Reviewing a nanobody design against a bacterial HMA domain protein

The target is an HMA domain-containing protein from a Bacteroidota bacterium, and the sequence used may be a single domain of it. The site is mostly helical, with some loop residues, and mixes nonpolar side chains with polar and charged ones.

Target sequence: MKNKIIIIALLFSGFTSAFTNKSFASVIGGKEKAVIQTSAMCGECQEKIEGAVKILDGIKSVDLNLDNKKLTVVFNPTLISLAQIKTAISAVGYDADEVKANGEAYNNLPKCCKKDGHE

Starting nanobody (VHH): QVQLQESGGGLVQAGGSLRLSCAASGIKLEDSFMAWYRQTPGKQRERIAIIGPGGLALYVDSVKGRFTISRDDAKNTMYLQMNSLIPEDTAVYYCNLIDFGGPGIGNFWGRGTQVTVSS

Computed backbone of the complex, before any changes:
């Protein structure tokens, strides 16, 4: 009887309120940290990605590691969402996890920021 | 030569509306973030709204729900619709453009337009 029904009946009555409140309170009350896989290739890529994210309201810190192309971002989730951060990276021509680079922005990047001119 | 020209400022009664425009020349908006700043005498200039390529828009709390930033890339123009104006909105409003296309990052400013909200 350690089945799904017991978990659903007991945990969901308590956690239905907690699910809404915990998610909302955790998001409101704190800083959130995320790691985003980018398509950065060079120091200018780092400058553009960090610049585009840093200018957004609610960003506390950004740090792109060029060795693995991962951007670590600390942000206030009541001011900005992870999806909005990824959109900003895409908007300046770089991939951000599953969010693909905006094609026009990518095309307008310097040659050194492109993979051998391939799209 | 990059130029940003604000228009649409003026005197308005409290509760009224104004629409500011920022026309850009010498640069295309489509790869740029654009923002509205405002400054009252004796205070630091503050950013009140920012819009990215693709339409990501963020606002400070004091204007949220009252002001709407938008862009028309075909007309190379950004807008600020200001509704439910209060005397505290009295300021010089500045257009800002941050260009991520091509080499480096460009940062350009307009001359500003005065908005005066009478009580």
């Amino acid at each position: 009887m350690k089945n799904k029904i017991i978990i659903i009946a007991l945990l969901f009555s308590g956690f239905t309120s907690a699910f809404t409140n915990k998610s909302f309170a955790s998001v409101i009350g704190g800083k959130e940290k995320a790691v985003i896989q980018t398509s950065a290739m060079c120091g200018e890529c780092q400058e553009k990605i960090e610049g585009a994210v840093k200018i957004l309201d609610g960003i506390k810190s950004v740090d792109l590691n060029l060795d693995n192309k991962k951007l670590t971002v600390v942000f206030n989730p009541t001011l900005i969402s992870l999806a909005q951060i990824k959109t900003a990276i895409s908007a300046v021509g770089y991939d951000a996890d599953e969010v693909k680079a905006n094609g026009e922005a990518y095309n307008n990047l310097p040659k050194c920021c492109k993979k051998d001119g391939h799209e | 030569q990059v130029q940003l020209q604000e228009s649409g400022g003026g005197l308005v009664q409290a509760g009224g509306s104004l629409r500011l425009s920022c026309a850009a020349s010498g640069i295309k908006l489509e790869d740029s973030f654009m923002a509205w700043y405002r400054q009252t005498p004796g205070k630091q200039r503050e950013r009140i709204a920012i819009i990215g390529p693709g339409g990501l828009a963020l606002y400070v709390d004091s204007v949220k729900g009252r002001f709407t930033i938008s862009r028309d890339d075909a007309k190379n123009t950004m807008y600020l619709q200001m509704n439910s104006l209060i005397p505290e909105d009295t300021a010089v409003y500045y257009c800002n453009l941050i260009d991520f296309g091509g080499p480096g990052i460009g940062n350009f400013w307009g001359r500003g337009t005065q908005v005066t909200v009478s009580s």

Every structure here is modeled, and every outcome is a prediction drawn from scoring the modeled interface. Numbering is sequential along each chain and follows no antibody scheme.

At the start, the binder's CDR1 lies by target Glu104 and Asn108, with binder Phe33 against target Ile55, Ala88 and Val92. CDR2 meets target Ile55, Leu56, Gln84 and Ala91, CDR3 gathers around target Lys48, and framework Arg47 forms a salt bridge with target Asp57. Each trial applies swaps to the incumbent, the best binder so far, and is compared with it.

Trial 1, Ile50Pro/Gly104Tyr, scores far below the incumbent. In CDR2, Ile50 rests against target Ile55, while in CDR3 the Gly104 backbone hydrogen-bonds to target Glu44 and Lys48. The variant cannot be placed reliably, so its contacts are unknown. Proline may distort the start of CDR2, but the two effects cannot be separated.

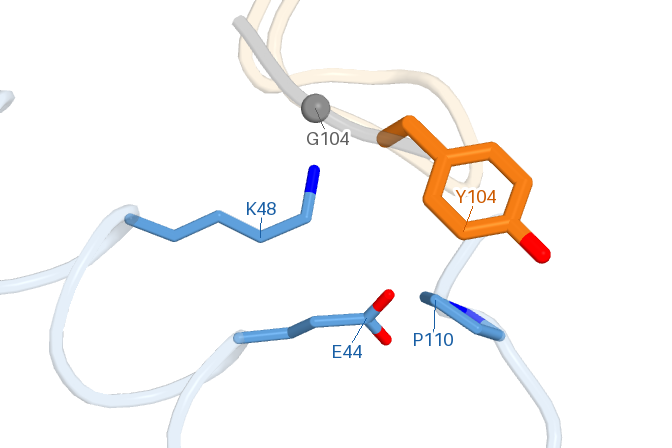
Gly104Tyr beside target Glu44, Lys48 and Pro110, with the old residue in gray, the new in orange and the target's in blue. These views use one predicted model apiece and draw its polar contacts as dashes; a bond that most other predictions lack is treated as absent in the text.

Trial 2 makes Ile50Ala/Gly104Ala and also lands far below. Again there is no dependable pose. Alanine shortens the side chain that reaches target Ile55 and restricts a flexible point in the CDR3 backbone, and either change could account for the drop.

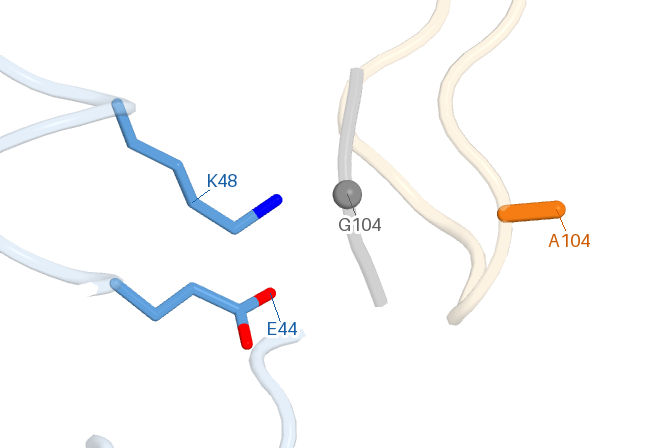
Gly104Ala, overlaid on the earlier design's pose, near target Glu44 and Lys48.

With Leu58Tyr/Pro103Lys, trial 3 scores far below the incumbent. In CDR2, Tyr58 keeps the leucine's contact with target Leu56 and adds target Ile80. In CDR3, Lys103 only grazes target Glu44 and Pro110, much as the proline does. These contacts do not explain the loss.

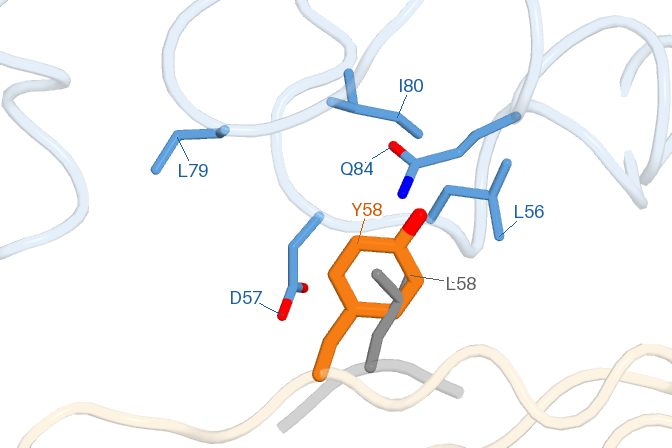
Leu58Tyr among target Leu56, Asp57, Leu79, Ile80 and Gln84.

Glu30Met/Gly101Pro puts trial 4 far below the incumbent. Methionine removes a CDR1 negative charge close to target Glu104, which should ease repulsion, yet the variant's placement is uncertain. Binder Gly101 only brushes target Lys48 and Asn108, so any harm from proline there may come through the shape of CDR3.

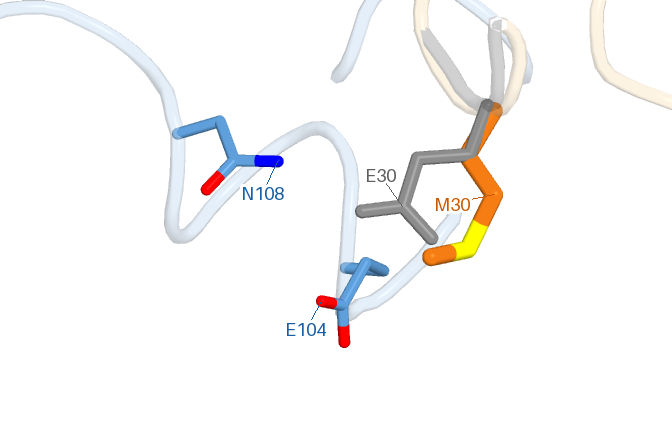
Glu30Met, overlaid on the earlier pose, near target Glu104 and Asn108.

In trial 5, Asp31Glu/Phe100Ser scores far below the incumbent. Asp31 in CDR1 hydrogen-bonds to target Asn108, and Phe100 in CDR3 covers target Lys48, Gly51, Ala52, Ile55 and Val92. No trustworthy pose emerges. A small polar serine seems a poor substitute on that largely nonpolar patch, although the longer acid at binder position 31 may contribute.

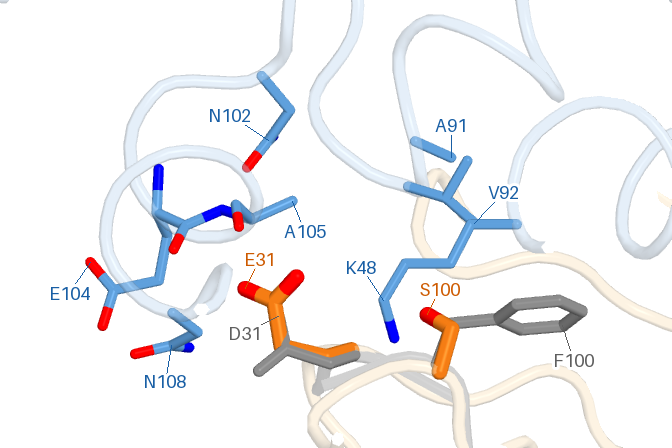
Phe100Ser and Asp31Glu, overlaid on the earlier pose, with target residues including Lys48, Val92 and Asn108.

Trial 6 pairs Phe100Gln/Ile105Ala and falls far below the incumbent. Both original CDR3 side chains lie against target Lys48, whose long hydrocarbon stem suits nonpolar neighbors. The variant has no reliable placement, plausibly because so much of the loop's hydrophobic surface is gone.

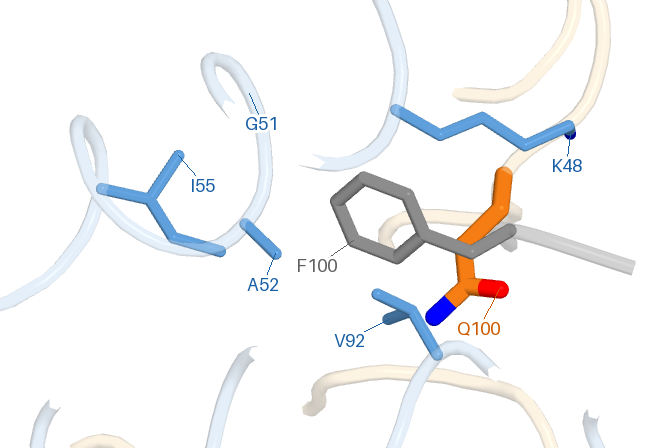
Phe100Gln, overlaid on the earlier pose, by target Lys48, Gly51, Ala52, Ile55 and Val92.

Asp31Tyr/Gly102His, trial 7, scores below the incumbent. Binder Tyr31 trades a hydrogen bond for packing across target Glu104, Ala105 and Asn108. In CDR3, His102 reaches target Pro110 but lacks glycine's backbone hydrogen bonds to target Lys48 and Asn108. Other contacts with target Glu44, Lys48 and Val92 also disappear, suggesting that disturbing CDR3 outweighs any gain in CDR1.

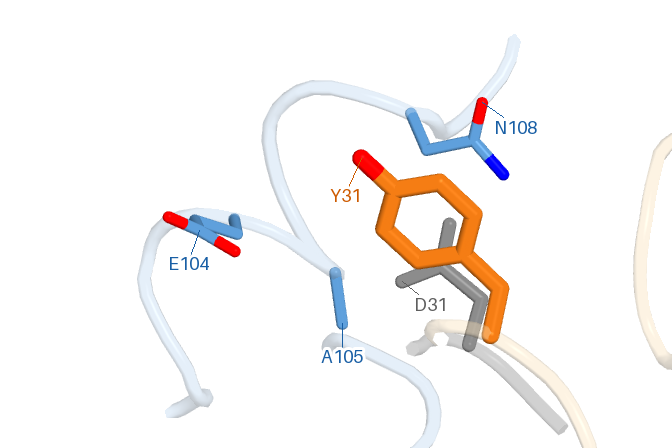
Asp31Tyr beside target Glu104, Ala105 and Asn108.

Trial 8, Leu58Phe/Ile105Phe, comes in far below the incumbent, which is still the starting design. Rings replace the aliphatic side chains that touch target Leu56 and Lys48, respectively. Crowding is possible, but the modeled pose is too uncertain to implicate either ring.

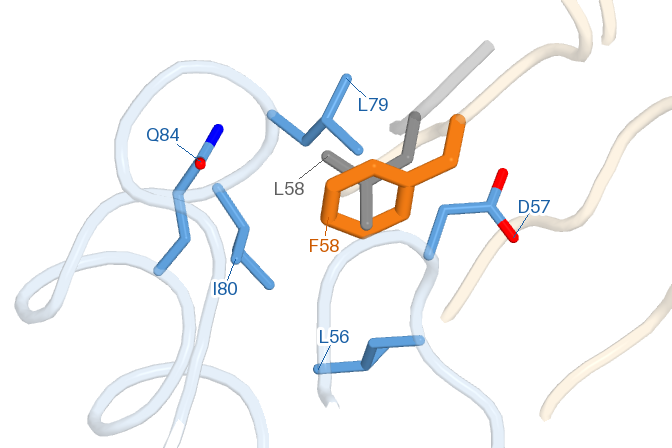
Leu58Phe with target Leu56, Asp57, Leu79, Ile80 and Gln84.

Trial 9 makes Glu30Arg/Asp31Leu and scores above the incumbent. Binder Arg30 lies against target Glu104 and forms a salt bridge where like charges had been neighbors. Binder Leu31 gives up the hydrogen bond to target Asn108 and instead nestles against target Glu104, Ala105 and Asn108. Charge matching and broader packing probably help, though neither is tested alone. Both swaps carry forward.

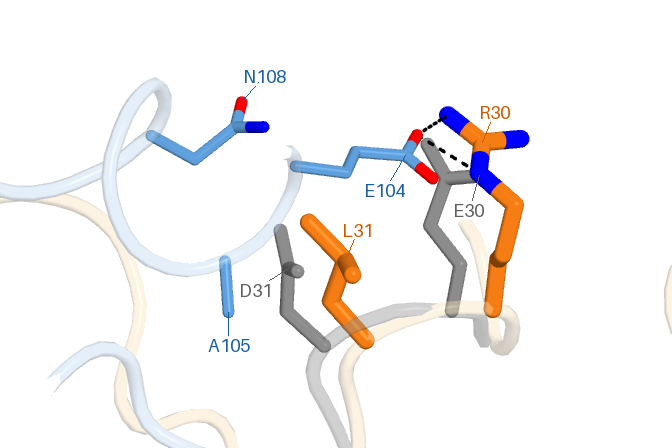
Glu30Arg and Asp31Leu beside target Glu104, Ala105 and Asn108.

Arg30Pro/Phe100Leu leaves trial 10 far below the new incumbent. Proline forfeits the salt bridge, and binder Leu31 also loses touch with target Glu104. Binder Leu100 retains the backbone hydrogen bond to target Lys48, but its packing shrinks to target Ala52. The losses in both loops probably matter.

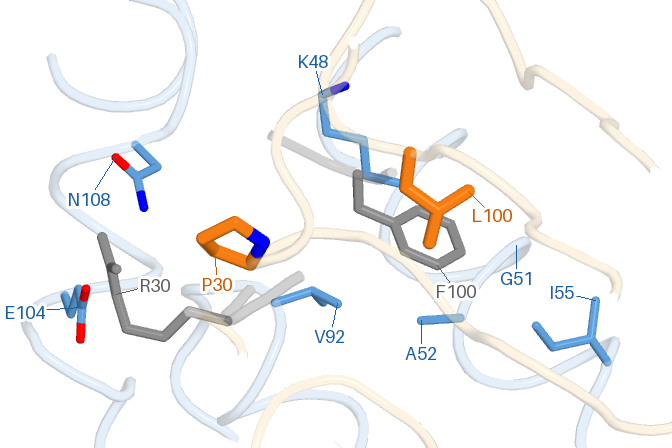
Phe100Leu and Arg30Pro with target residues including Lys48, Ala52, Glu104 and Asn108.

In trial 11, Gly101Ser/Pro103His scores above the incumbent. Binder Ser101, like the glycine, only skims target Lys48 and Asn108. Binder His103 turns proline's glancing contacts into a hydrogen bond with target Glu44 and packing against target Pro110. A polar ring suits that mix of neighbors, though the gain can only be assigned to the pair. Both swaps are kept.

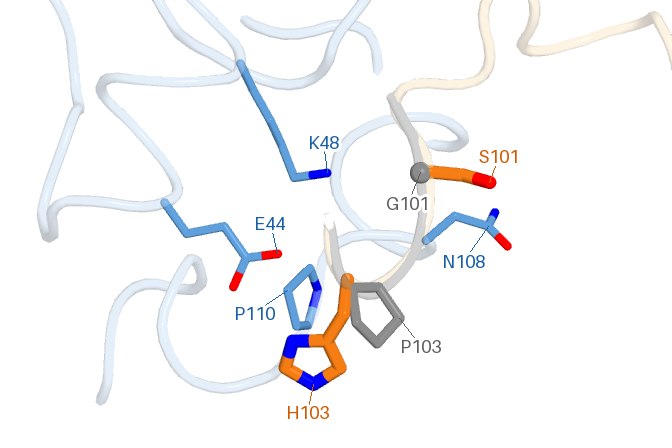
Pro103His and Gly101Ser near target Glu44, Lys48, Asn108 and Pro110.

Trial 12, Pro53Ala/Gly104Pro, scores far below the incumbent. Pro53 in CDR2 sits against target Ala91, and binder Gly104 bonds through its backbone to target Glu44 and Lys48. The variant's position is unresolved. Proline lacks an amide hydrogen and may upset that bonding, while alanine may loosen CDR2.

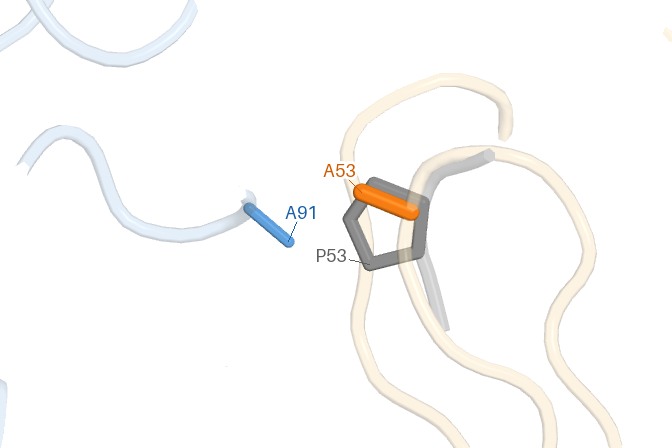
Pro53Ala, overlaid on the earlier pose, next to target Ala91.

With Phe100Tyr/Gly102Arg, trial 13 drops far below the incumbent. Binder Tyr100 keeps most of the ring's packing and adds hydrogen bonds to the backbone of target Gly51 and Ala52, but loses target Ile55. Binder Arg102 keeps the backbone bond to target Lys48 and loses the one to Asn108. That loss, or the cost of burying a hydroxyl, may outweigh the new bonds.

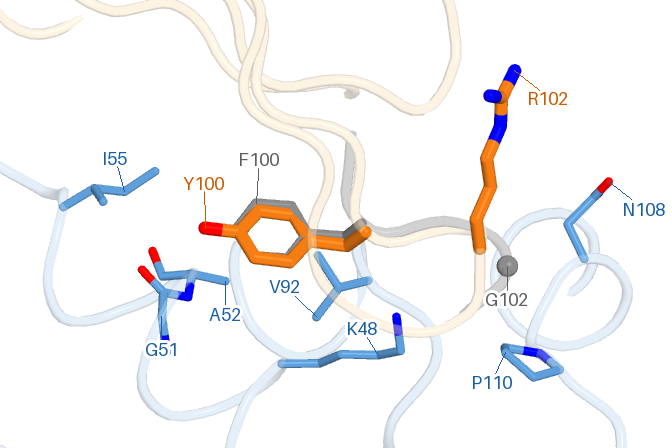
Phe100Tyr and Gly102Arg with target residues including Lys48, Gly51, Ala52 and Asn108.

Gly52Leu/Leu58Phe places trial 14 above the incumbent. In CDR2, Leu52 reaches target Ala88 where glycine had no lasting contact, and Phe58 extends the packing from target Leu56 to Ile80 and Gln84. The surroundings adjust: binder Phe33 exchanges target Ala88 for Ala52, binder Leu56 gains target Thr87, and binder Ile98 and Phe100 leave target Ile55. Fuller nonpolar coverage by CDR2 is the likely benefit, and both swaps carry forward. Leu58Phe also appears in trial 8, so that drop probably reflects its partner swap or the earlier background.

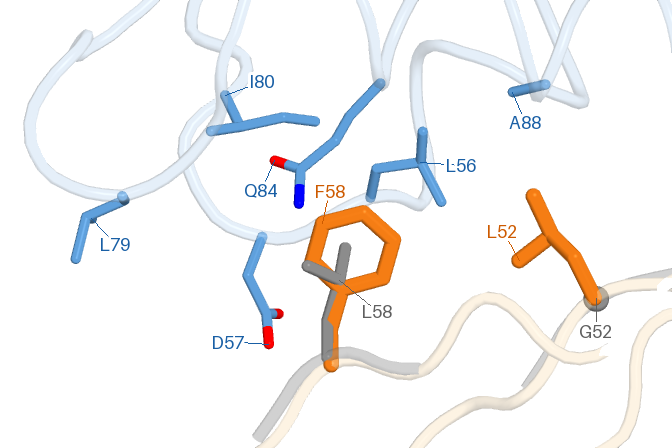
Leu58Phe and Gly52Leu with target residues including Leu56, Ile80, Gln84 and Ala88.

Trial 15, Leu31Ile/Gly104Lys, scores about level with the incumbent and is not adopted. Binder Ile31 holds target Glu104 and Asn108 but misses Ala105. Binder Lys104 makes no persistent contact, and binder Gly102 loses its bond to target Asn108, which Ser101 now leans against. The contacts do not readily explain the tie, but it shows that the binder can do without Gly104 and its backbone bonds in this setting.

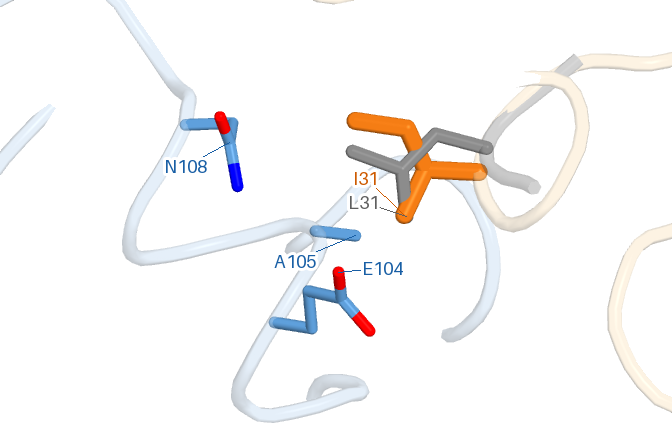
Leu31Ile beside target Glu104, Ala105 and Asn108.

In trial 16, Tyr59Gln/Phe100Leu falls far below the incumbent. Tyr59 in CDR2 has only a faint contact with target Asp57 to lose. Binder Leu100 reaches target Ala52 and Val92 but lacks the ring's packing against target Lys48 and Gly51. As in trial 10, leucine appears to cover too little of this patch.

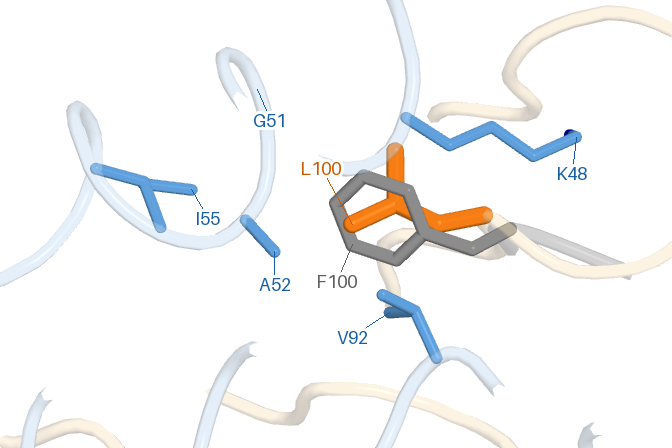
Phe100Leu by target Lys48, Gly51, Ala52, Ile55 and Val92.

Trial 17 makes Leu56Ser/Gly104Ser and scores far below the incumbent. The binder's Leu56, in CDR2, lies against target Gln84 and Thr87, whereas serine scarcely reaches Thr87. Binder Ser104 loses the backbone bonds to target Glu44 and Lys48. Similar CDR3 losses are tolerated in trial 15, which makes the missing leucine the likelier cause.

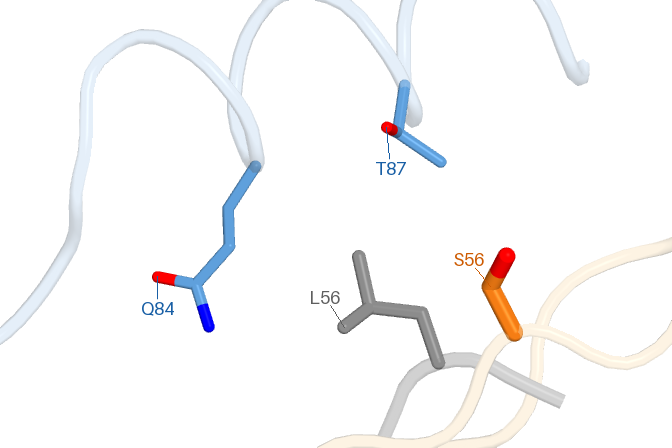
Leu56Ser next to target Gln84 and Thr87.

Ile50Val/Phe100Gly, trial 18, scores far below the incumbent. The shorter binder Val50 only grazes target Ile55 and Leu56, and binder Arg47 loses its salt bridge with target Asp57. Binder Gly100 keeps the backbone bond to target Lys48 but none of the ring's packing, suggesting that this bond cannot make up for the lost contacts.

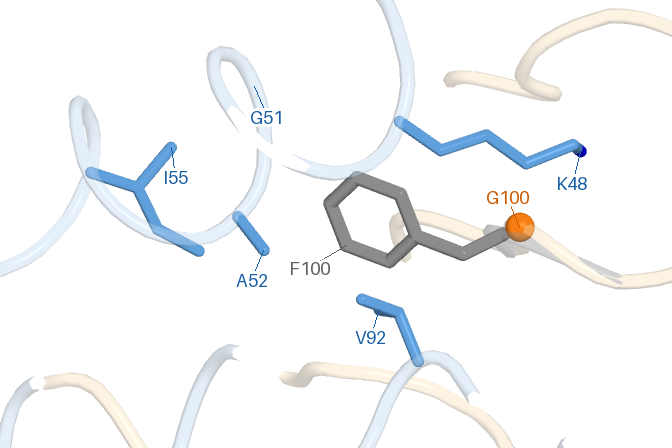
Phe100Gly by target Lys48, Gly51, Ala52, Ile55 and Val92.

The best design overall comes from trial 14. It carries Glu30Arg/Asp31Leu/Gly52Leu/Leu58Phe/Gly101Ser/Pro103His, scores far above the start and has a confidently predicted interface.

Final nanobody: QVQLQESGGGLVQAGGSLRLSCAASGIKLRLSFMAWYRQTPGKQRERIAIILPGGLAFYVDSVKGRFTISRDDAKNTMYLQMNSLIPEDTAVYYCNLIDFSGHGIGNFWGRGTQVTVSS

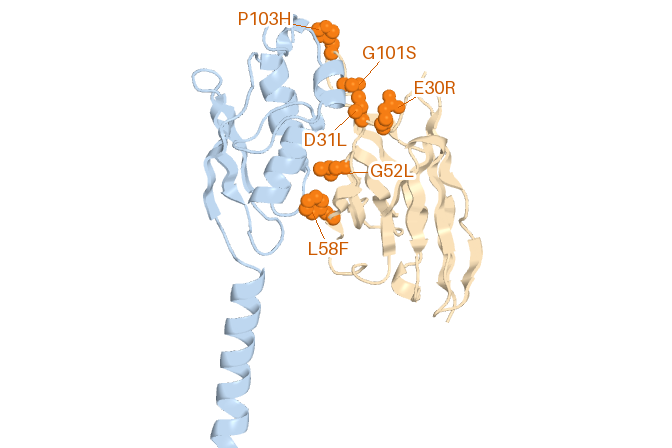
The whole final complex, with the target in pale blue, the binder in pale orange and the side chains that differ from the start as orange spheres.

The predictions favor a binder with phenylalanine at position 100, covering target Lys48, Gly51, Ala52 and Val92. Around it, they favor a CDR3 that offers backbone hydrogen bonds to target Lys48, with serine at 101, glycine at 102, histidine at 103 to meet target Glu44 and Pro110, and isoleucine at 105. In CDR1, the preferred combination is a positive side chain at 30, facing target Glu104, and an aliphatic one at 31, against target Asn108. In CDR2, it is substantial nonpolar side chains: Ile50 on target Ile55, Leu52 on target Ala88, Leu56 on target Gln84 and Thr87, and Phe58 across target Leu56, Ile80 and Gln84. Binder Pro53 adds packing, and binder Phe33 and Arg47 also support the modeled interface, though neither of those two is varied.

The predictions argue most consistently against replacing binder Phe100, since every variant with serine, glutamine, leucine, tyrosine or glycine there scores far below its incumbent. They also disfavor an acid at binder position 30, smaller side chains at 50 or 56, bulk at 102 and new prolines in the contact loops. Binder position 104 calls for caution, with only the lysine variant holding level. Because every trial combines two swaps, each preference for a single position remains an inference.